A binder for this site on the DUF7770 domain-containing protein from Penicillium must solve a problem of mixed chemistry. Small hydrophobic patches on the target's strands lie among histidines, charged groups and polar loops. Covering the patches releases water, but any polar group buried along the way needs a new partner.

Target sequence: MSGFQPVHYVPASRQAQILAMPVKRILAVPHRKAGGTNHWCLYLSSSPASSVRIDCQPSHTVPSSVLRGGSKANLIISELPYEISTDAQAQFILDVAPGLSVGQVWGEFTRYGRHKYEFDAMGVGCRCWTTDQINLLYQLQFVGNASQVAAAKAGILKLWPDQTPLPLDQGAYYQ

Starting binder, a 64-residue minibinder: MIEIDLEELKRDDDTNITLFVRAKNELAKKGISSESKKYLEDFLSDNPDPTLEQVKEVIKKVLQ

Backbone model:
Amino acid sequence: MSGFQPVHYVPASRQAQILAMPVKRILAVPHRKAGGTNHWCLYLSSSPASSVRIDCQPSHTVPSSVLRGGSKANLIISELPYEISTDAQAQFILDVAPGLSVGQVWGEFTRYGRHKYEFDAMGVGCRCWTTDQINLLYQLQFVGNASQVAAAKAGILKLWPDQTPLPLDQGAYYQ
Amino acid sequence: MIEIDLEELKRDDDTNITLFVRAKNELAKKGISSESKKYLEDFLSDNPDPTLEQVKEVIKKVLQ
Repeated sequence: MSGFQPVHYVPASRQAQILAMPVKRILAVPHRKAGGTNHWCLYLSSSPASSVRIDCQPSHTVPSSVLRGGSKANLIISELPYEISTDAQAQFILDVAPGLSVGQVWGEFTRYGRHKYEFDAMGVGCRCWTTDQINLLYQLQFVGNASQVAAAKAGILKLWPDQTPLPLDQGAYYQ
Repeated sequence: MIEIDLEELKRDDDTNITLFVRAKNELAKKGISSESKKYLEDFLSDNPDPTLEQVKEVIKKVLQ
């Protein structure tokens, strides 16, 4: 697929402002179940009334190149007038290094190819993607609290709100 | 016959793009044509800040 652009800013006209937003904390959040599982997003919060959500979604429309029968992800980066969605079923706070911006986080994600992701044929893979980014954030010391990292990763291995265990899904990164 | 109900699909704090992506995912799961899949993906690429009415119209066209 020549010309596929996985990354979408919402609103697109505010891309520069979105990337310039300071990050005061990061939250990993499972949303109300659809199809039996939670969809996880990362929220880069600047205040209780302002955040940028990074949402890794299966396109279902752009075929995978690595996973058989899967689809390439859209990455939707949204400026929001709240910290986390009212659909949130839990939240896992990751304390951040001082002076962090959305652009620094997203810049490292793109440098490591984290925007080039694929979901399997069932449209599953957001929990693996979220775990990968939490690990990268810790590796880079953008988040430094190992207990918070462990709690978030343990939370990803459960369904919410009932906390039933669910083994990690798998996705893939493409070039 | 493929059908979706946007009112049941919409969540209170959805952006119009989030609603569109949710609807696109449901339509794809229900087995729309390759042409319809491309049409929906092109809409996403071409319309970065769609109105709710634009979302409704593009979904309606795919269901015709």

All structures and binding effects here are model predictions, and experiments might show something different.

The binder's helix 1 lies across target V10, I76, Q57 and H60, while helix 2 meets target H8, T61 and V62. The loop before helix 1 reaches the stretch from target Y82 to D87, and the loop after helix 2 meets target P11 and A12. Each round makes one or more swaps in the best design so far and is judged against it. Target residues are always marked as such, and all others belong to the binder.

Round 1 makes the swaps T18S and L44I. T18, in helix 1, hydrogen-bonds to target R53, and L44, in helix 2, rests against target H8. The variant ranks worse, and both swaps are dropped. It has no reliable placement on the target, so its contacts cannot be read. Serine's weaker hydrophobic character or isoleucine's different branching could be responsible.

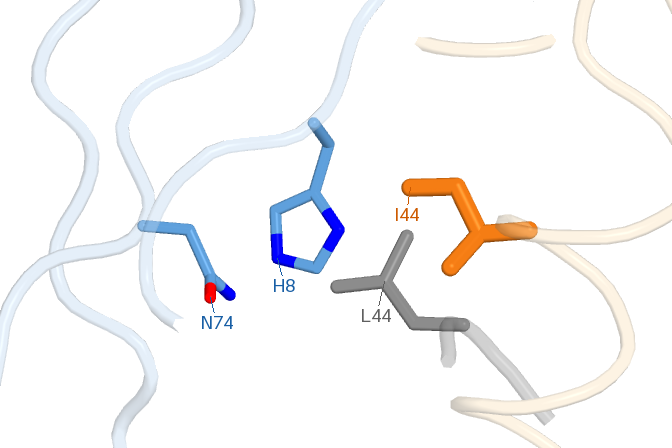
L44I near target H8 and N74, with the old side chain in gray, the new one in orange and target residues in blue. Throughout, dashed lines are the polar contacts of just the one model drawn; the text goes by what most predictions agree on, which may be fewer bonds.

Round 2 tries T18L alone, replacing the hydroxyl that bonds to target R53 with a larger hydrocarbon side chain. This design is predicted to bind far better and becomes the best design so far. L18 lies against target V10, while K24 gains a hydrogen bond to target N74 and E41 reaches target F4. R11 also moves away from the like charge of target R32. A nonpolar residue probably suits the surroundings of V10 on the target better than threonine does, and leucine also favors a helix.

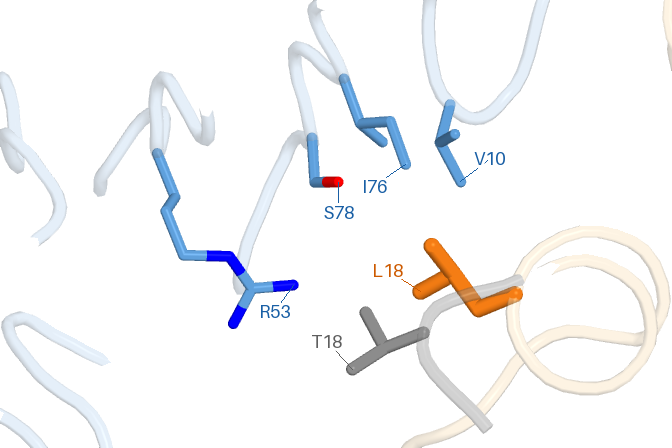
T18L among target V10, R53, I76 and S78.

Round 3 pairs L18V with L44A, shrinking the leucines that touch target V10 and H8, respectively. The result underperforms badly in silico, and both leucines stay. No trustworthy pose emerges. Valine is a poorer helix former and alanine has little reach toward the histidine, but the two effects cannot be separated.

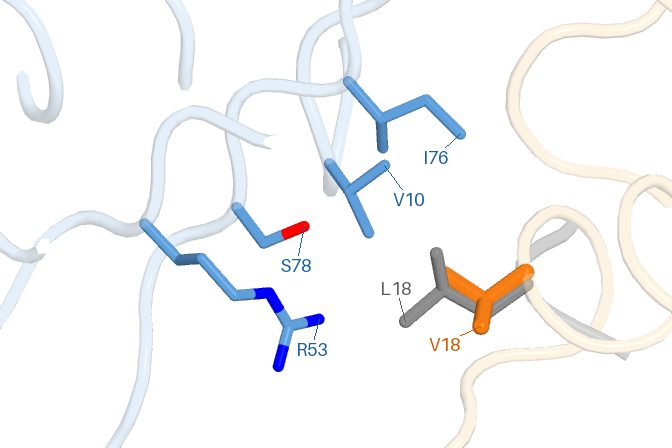
L18V laid onto the earlier design's pose, near target V10, R53, I76 and S78.

Round 4 changes helix 2 with E41K and D42L. E41 lies against target F4 and V62, whereas D42 has no lasting target contact. Predicted binding is much worse, and the pair is discarded. Neither new residue holds on to the target, and the binder shifts, losing the contact of L18 with target V10 and the bond from K24 to target N74. The charge reversal at an interface position is the likelier cause, though it is not tested alone.

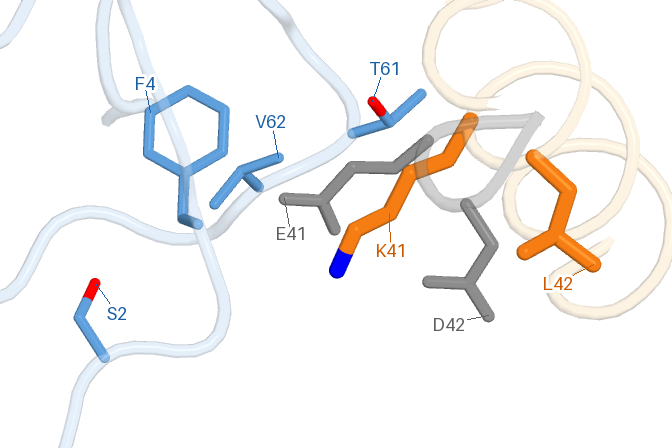
E41K and D42L with target S2, F4, T61 and V62.

Round 5 combines A28I and L44I. A28 sits against target H60, and L44 against target H8. The combination ranks far worse and is set aside. Its position on the target is too uncertain for contacts to be assigned. Isoleucine branches right beside the backbone, which may fit poorly in either helix, and it could crowd a spot that alanine already fills.

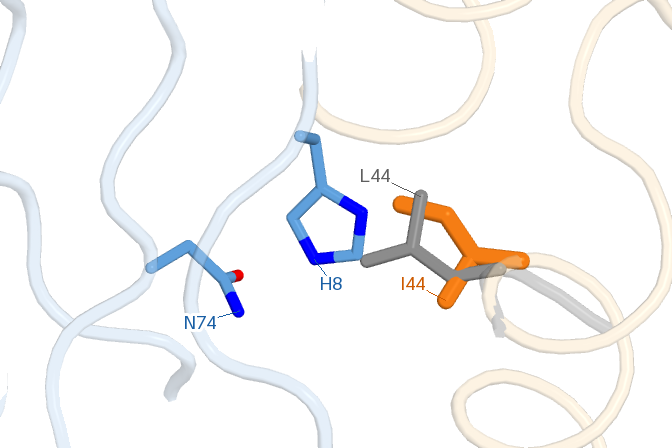
L44I laid onto the earlier design's pose, beside target H8 and N74.

Round 6 alters the loop before helix 1 with R11T and D13V. R11 forms a salt bridge with target D87, and D13 both touches and hydrogen-bonds to target Y82. The variant is predicted to bind worse, so neither swap is kept. Both new side chains lack steady partners, and D12 now sits close to target D87. Trading favorable polar contacts for two neighboring negative charges plausibly explains the decline.

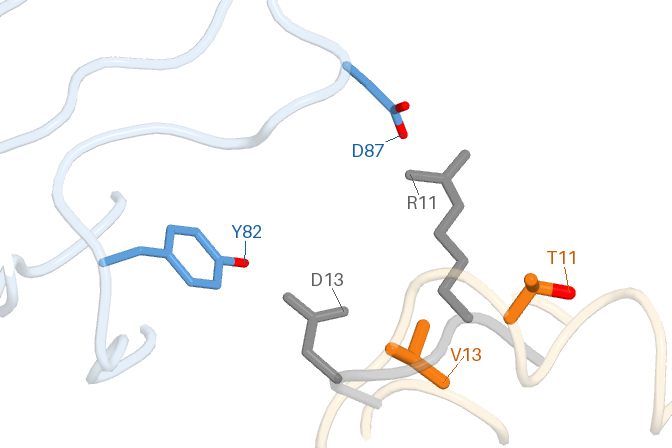
D13V and R11T near target Y82 and D87.

Round 7 tests D13Q and S45D. D13 has its hydrogen bond to target Y82, while S45, in helix 2, only grazes target Q5. In silico the pair underperforms, and the best design so far is unchanged. Q13 still leans on the tyrosine but no longer bonds to it, and D45 merely brushes target Q5 and H8. The cost may come from losing the carboxylate at 13 or from adding one without a partner at 45.

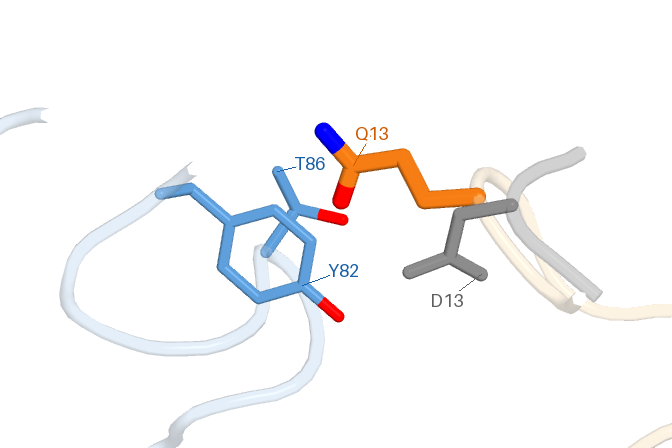
D13Q beside target Y82 and T86.

Round 8 introduces R11Q and I17L. R11 is the salt-bridge partner of target D87, and I17, in helix 1, touches target V10. The ranking is about the same, and the swaps are not adopted. Q11 makes only glancing contact with target D87, as does L17 with target Y9 and V10. The salt bridge therefore seems dispensable, as solvent-exposed ones often are.

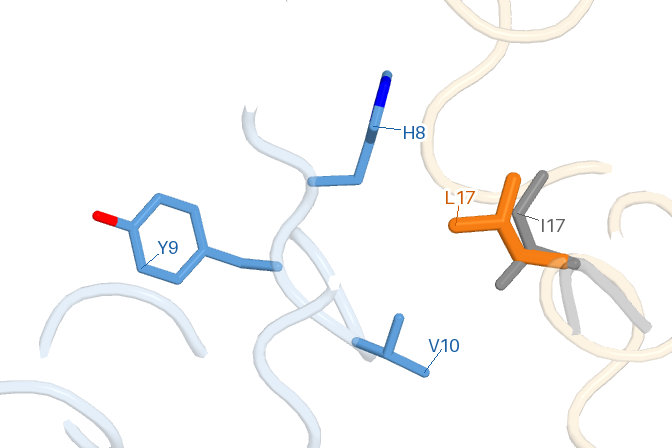
I17L next to target H8, Y9 and V10.

Round 9 enlarges two neighbors in helix 2 with L44Y and S45Q. L44 contacts target H8, and S45 just reaches target Q5. This variant outperforms the best design so far in silico, and both swaps are carried forward. Y44 keeps the histidine contact, while Q45 lies along target Q5 and hydrogen-bonds to its backbone. K24 exchanges its bond to target N74 for one to target T61. An aromatic ring can offer histidine a broad face, and glutamine reaches farther than serine, so either or both may help.

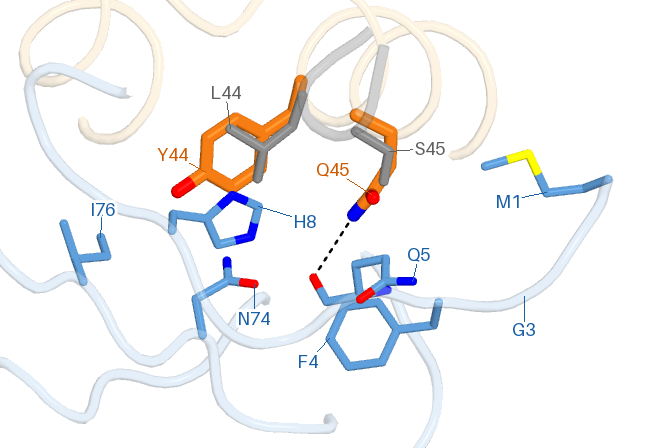
S45Q and L44Y with target residues including F4, Q5, H8 and N74.

Round 10 makes K29L and P48I. K29, in helix 1, leans on target H60, and P48, in the loop after helix 2, meets target A12. The design is predicted to bind far worse and goes no further. Both replacements touch the same partners as before, so the contacts do not explain the drop. One possibility is that proline's ring holds the loop in a useful shape.

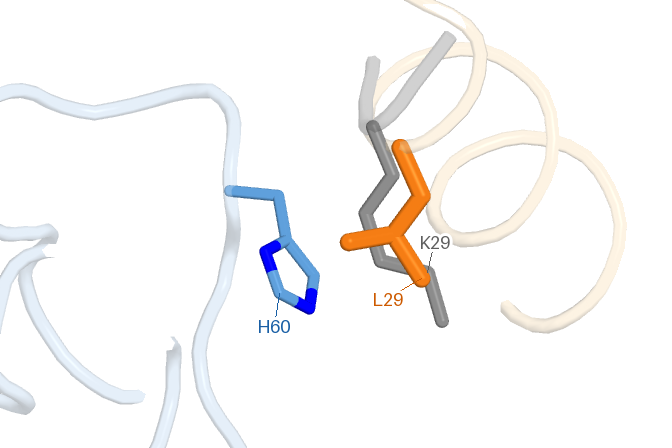
K29L beside target H60.

Round 11 brings in L18M and Y44I, at the positions facing target V10 and H8, respectively. It ranks much worse, leaving L18 and Y44 in place. M18 only skims target R53, D55, Q57 and I76, while I44 still touches the histidine. Flexible methionine may stray toward polar groups that suit it poorly. However, every variant carrying I44 has fallen behind, which casts suspicion on that swap too.

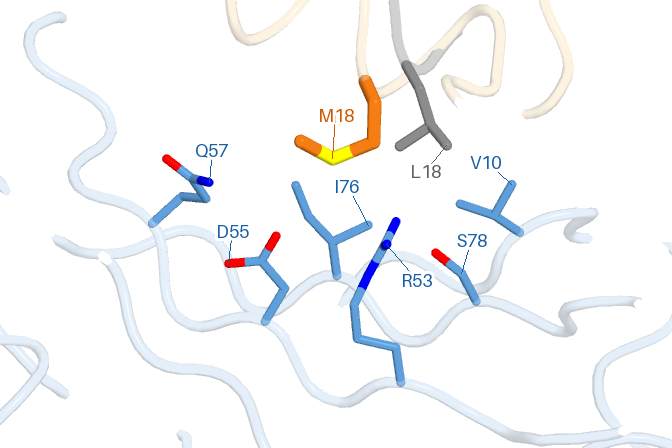
L18M among target V10, R53, D55, Q57, I76 and S78.

Round 12 tries V21Y with Y44S. V21, in helix 1, sits against target I76, and Y44 against target H8. The variant underperforms by a wide margin in silico and is dropped. Y21 touches both target residues and hydrogen-bonds to the histidine, but S44 loses contact and Q45 loses its bond to the backbone of target Q5. A ring arriving from helix 1 apparently cannot replace what helix 2 supplied, and it may push that helix aside.

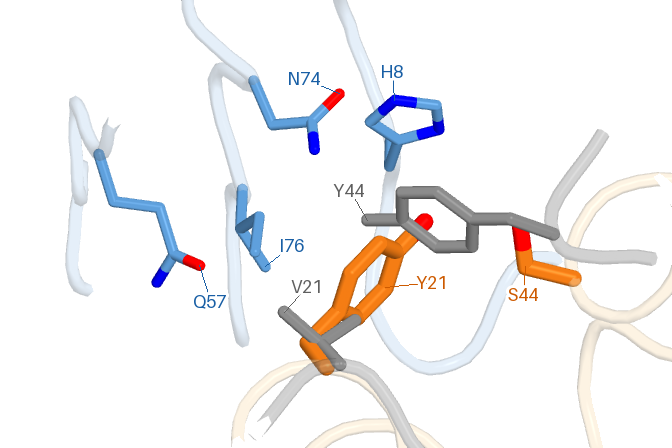
V21Y and Y44S around target H8, Q57, N74 and I76.

Round 13 combines L18A and K29L, changing the residues that meet target V10 and H60, respectively. Predicted binding is essentially unchanged, and the best design so far stands. L29 keeps the histidine contact, but A18 has no steady partner, and V21 slips off target I76. Leucine's bulk thus looks less necessary than round 2 implied, and being nonpolar and helix-friendly may matter more. The tolerance of K29L here also points toward P48I as the trouble in round 10.

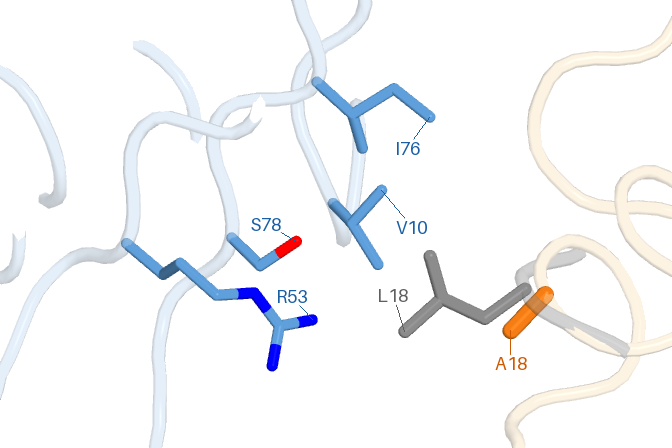
L18A near target V10, R53, I76 and S78.

Round 14 makes V21F and K29R. V21 touches target I76, and K29 touches target H60. This pair ranks far worse, and neither swap survives. F21 reaches target H8 as well as I76, R29 makes no stable contact, and Q45 again loses its backbone bond to target Q5. Both aromatic residues tried at 21 coincide with that loss, suggesting crowding, although each comes with a second swap.

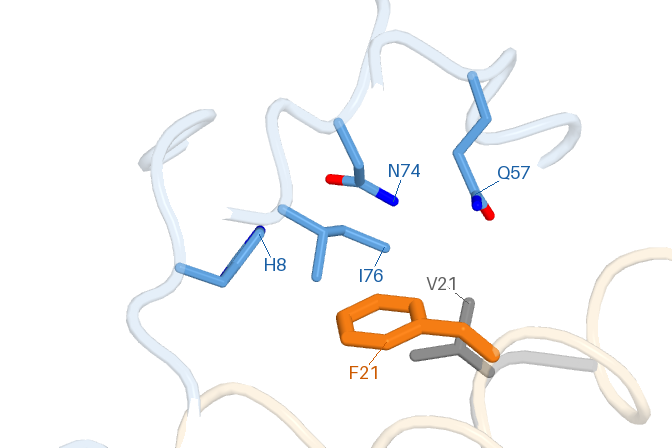
V21F among target H8, Q57, N74 and I76.

Round 15 edits both loops with T15N and D49E. T15 lightly brushes target V10, and D49 by now has no persistent target contact. The variant is predicted to bind better and becomes the best design so far. N15 settles against target V10, while E49 hydrogen-bonds to the backbone of target A12 and S13 and to the serine's side chain. Glutamate's extra methylene probably supplies the reach, though the swaps share the credit. The loop before helix 1 also rearranges: D12 bonds to target Y82 and S85, D13 pairs with target R53, and R11 gives up its salt bridge.

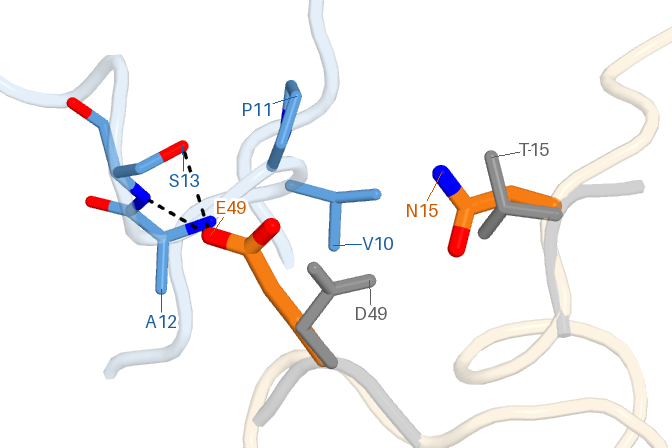
D49E and T15N with target V10, P11, A12 and S13.

Round 16 shortens two side chains with K24N and E49D. K24 bonds to target T61 and the backbone of target S59, and E49 to target A12 and S13. The result underperforms heavily in silico, so K24 and E49 remain. N24 keeps only the backbone bond, D49 loses its hold, and K29 comes away from target H60. Both positions seem to need length to reach their partners.

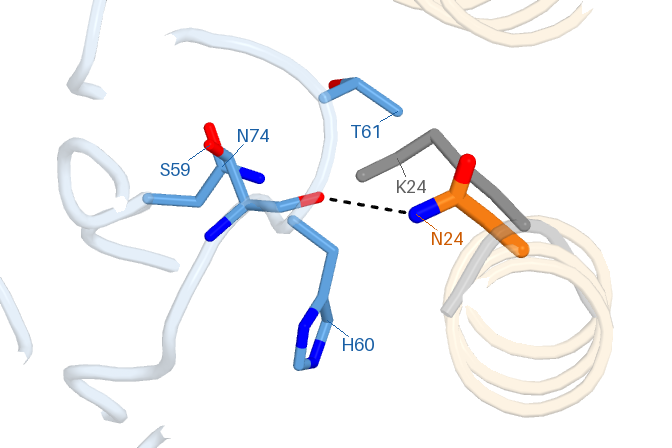
K24N near target S59, H60, T61 and N74.

Round 17 tests D13S alone, at the aspartate that forms a salt bridge with target R53. It ranks worse, and D13 is retained. The serine finds no steady partner, and neighboring D12 loses its bonds to target Y82 and S85. The charge pair may therefore help position the whole loop.

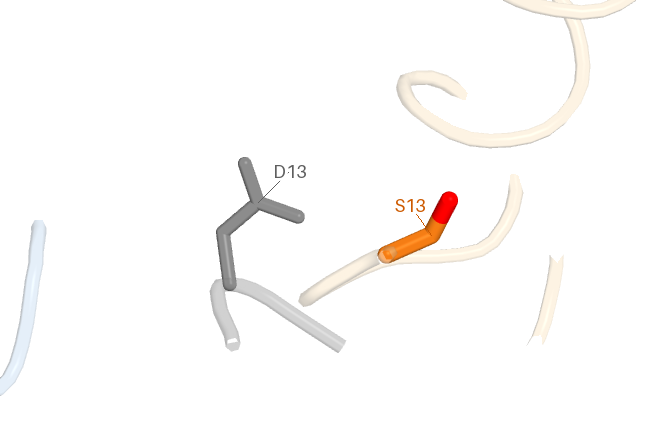
D13S with the old binder laid onto the new pose, where no target residue is close enough to be drawn.

Round 18 makes the single swap A28Q, where alanine's methyl group meets target H60. The design is predicted to bind far worse, and the swap is rejected. No dependable pose is found, so the cause must be inferred. Since isoleucine here also accompanied a large decline, there may be room for only a small side chain.

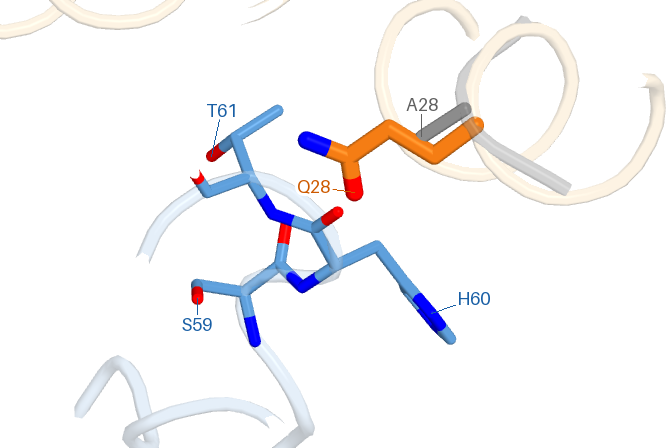
A28Q laid onto the earlier design's pose, near target S59, H60 and T61.

The best design overall comes from round 15 and carries T15N, T18L, L44Y, S45Q and D49E. It ranks far better than the start, and its interface is predicted with confidence.

Final sequence: MIEIDLEELKRDDDNNILLFVRAKNELAKKGISSESKKYLEDFYQDNPEPTLEQVKEVIKKVLQ

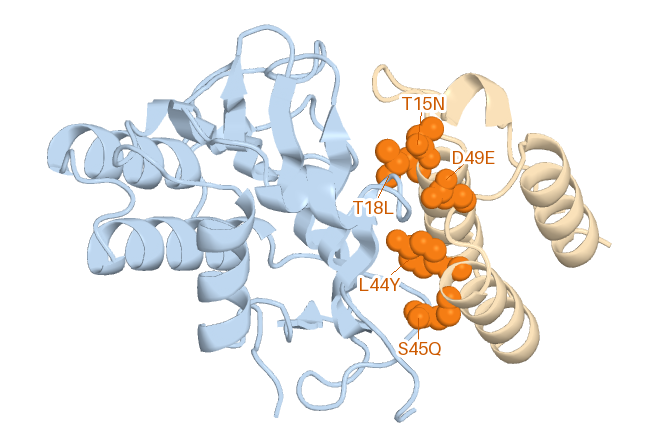
The whole final complex, with the target in pale blue, the binder in pale orange and side chains that differ from the start as orange spheres.

For this target, the predictions favor a closely fitted, mostly nonpolar center. I17 and L18 meet target V10, V21 meets target I76, and A28 meets target H60. Position 18 gains most clearly from leucine in place of threonine, though alanine appears tolerable. Position 28 is best left small, and aromatic rings at 21 look unpromising. Facing target H8, position 44 does best as tyrosine, in company with Q45, while isoleucine and small residues there appear only in variants that rank worse.

Around that center, the predictions favor polar side chains that can reach specific partners: K24 and E41 at target T61, Q45 at the backbone of target Q5, and E49 at target A12 and S13. In the loop before helix 1, they favor an acidic D13 for target R53, with D12 bonding to target Y82, S85 and T86, and N15 beside target V10. Positions 11 and 29 seem more forgiving. Evidence from paired swaps also argues against shortening K24 or E49, reversing the charge at 41, or replacing P48.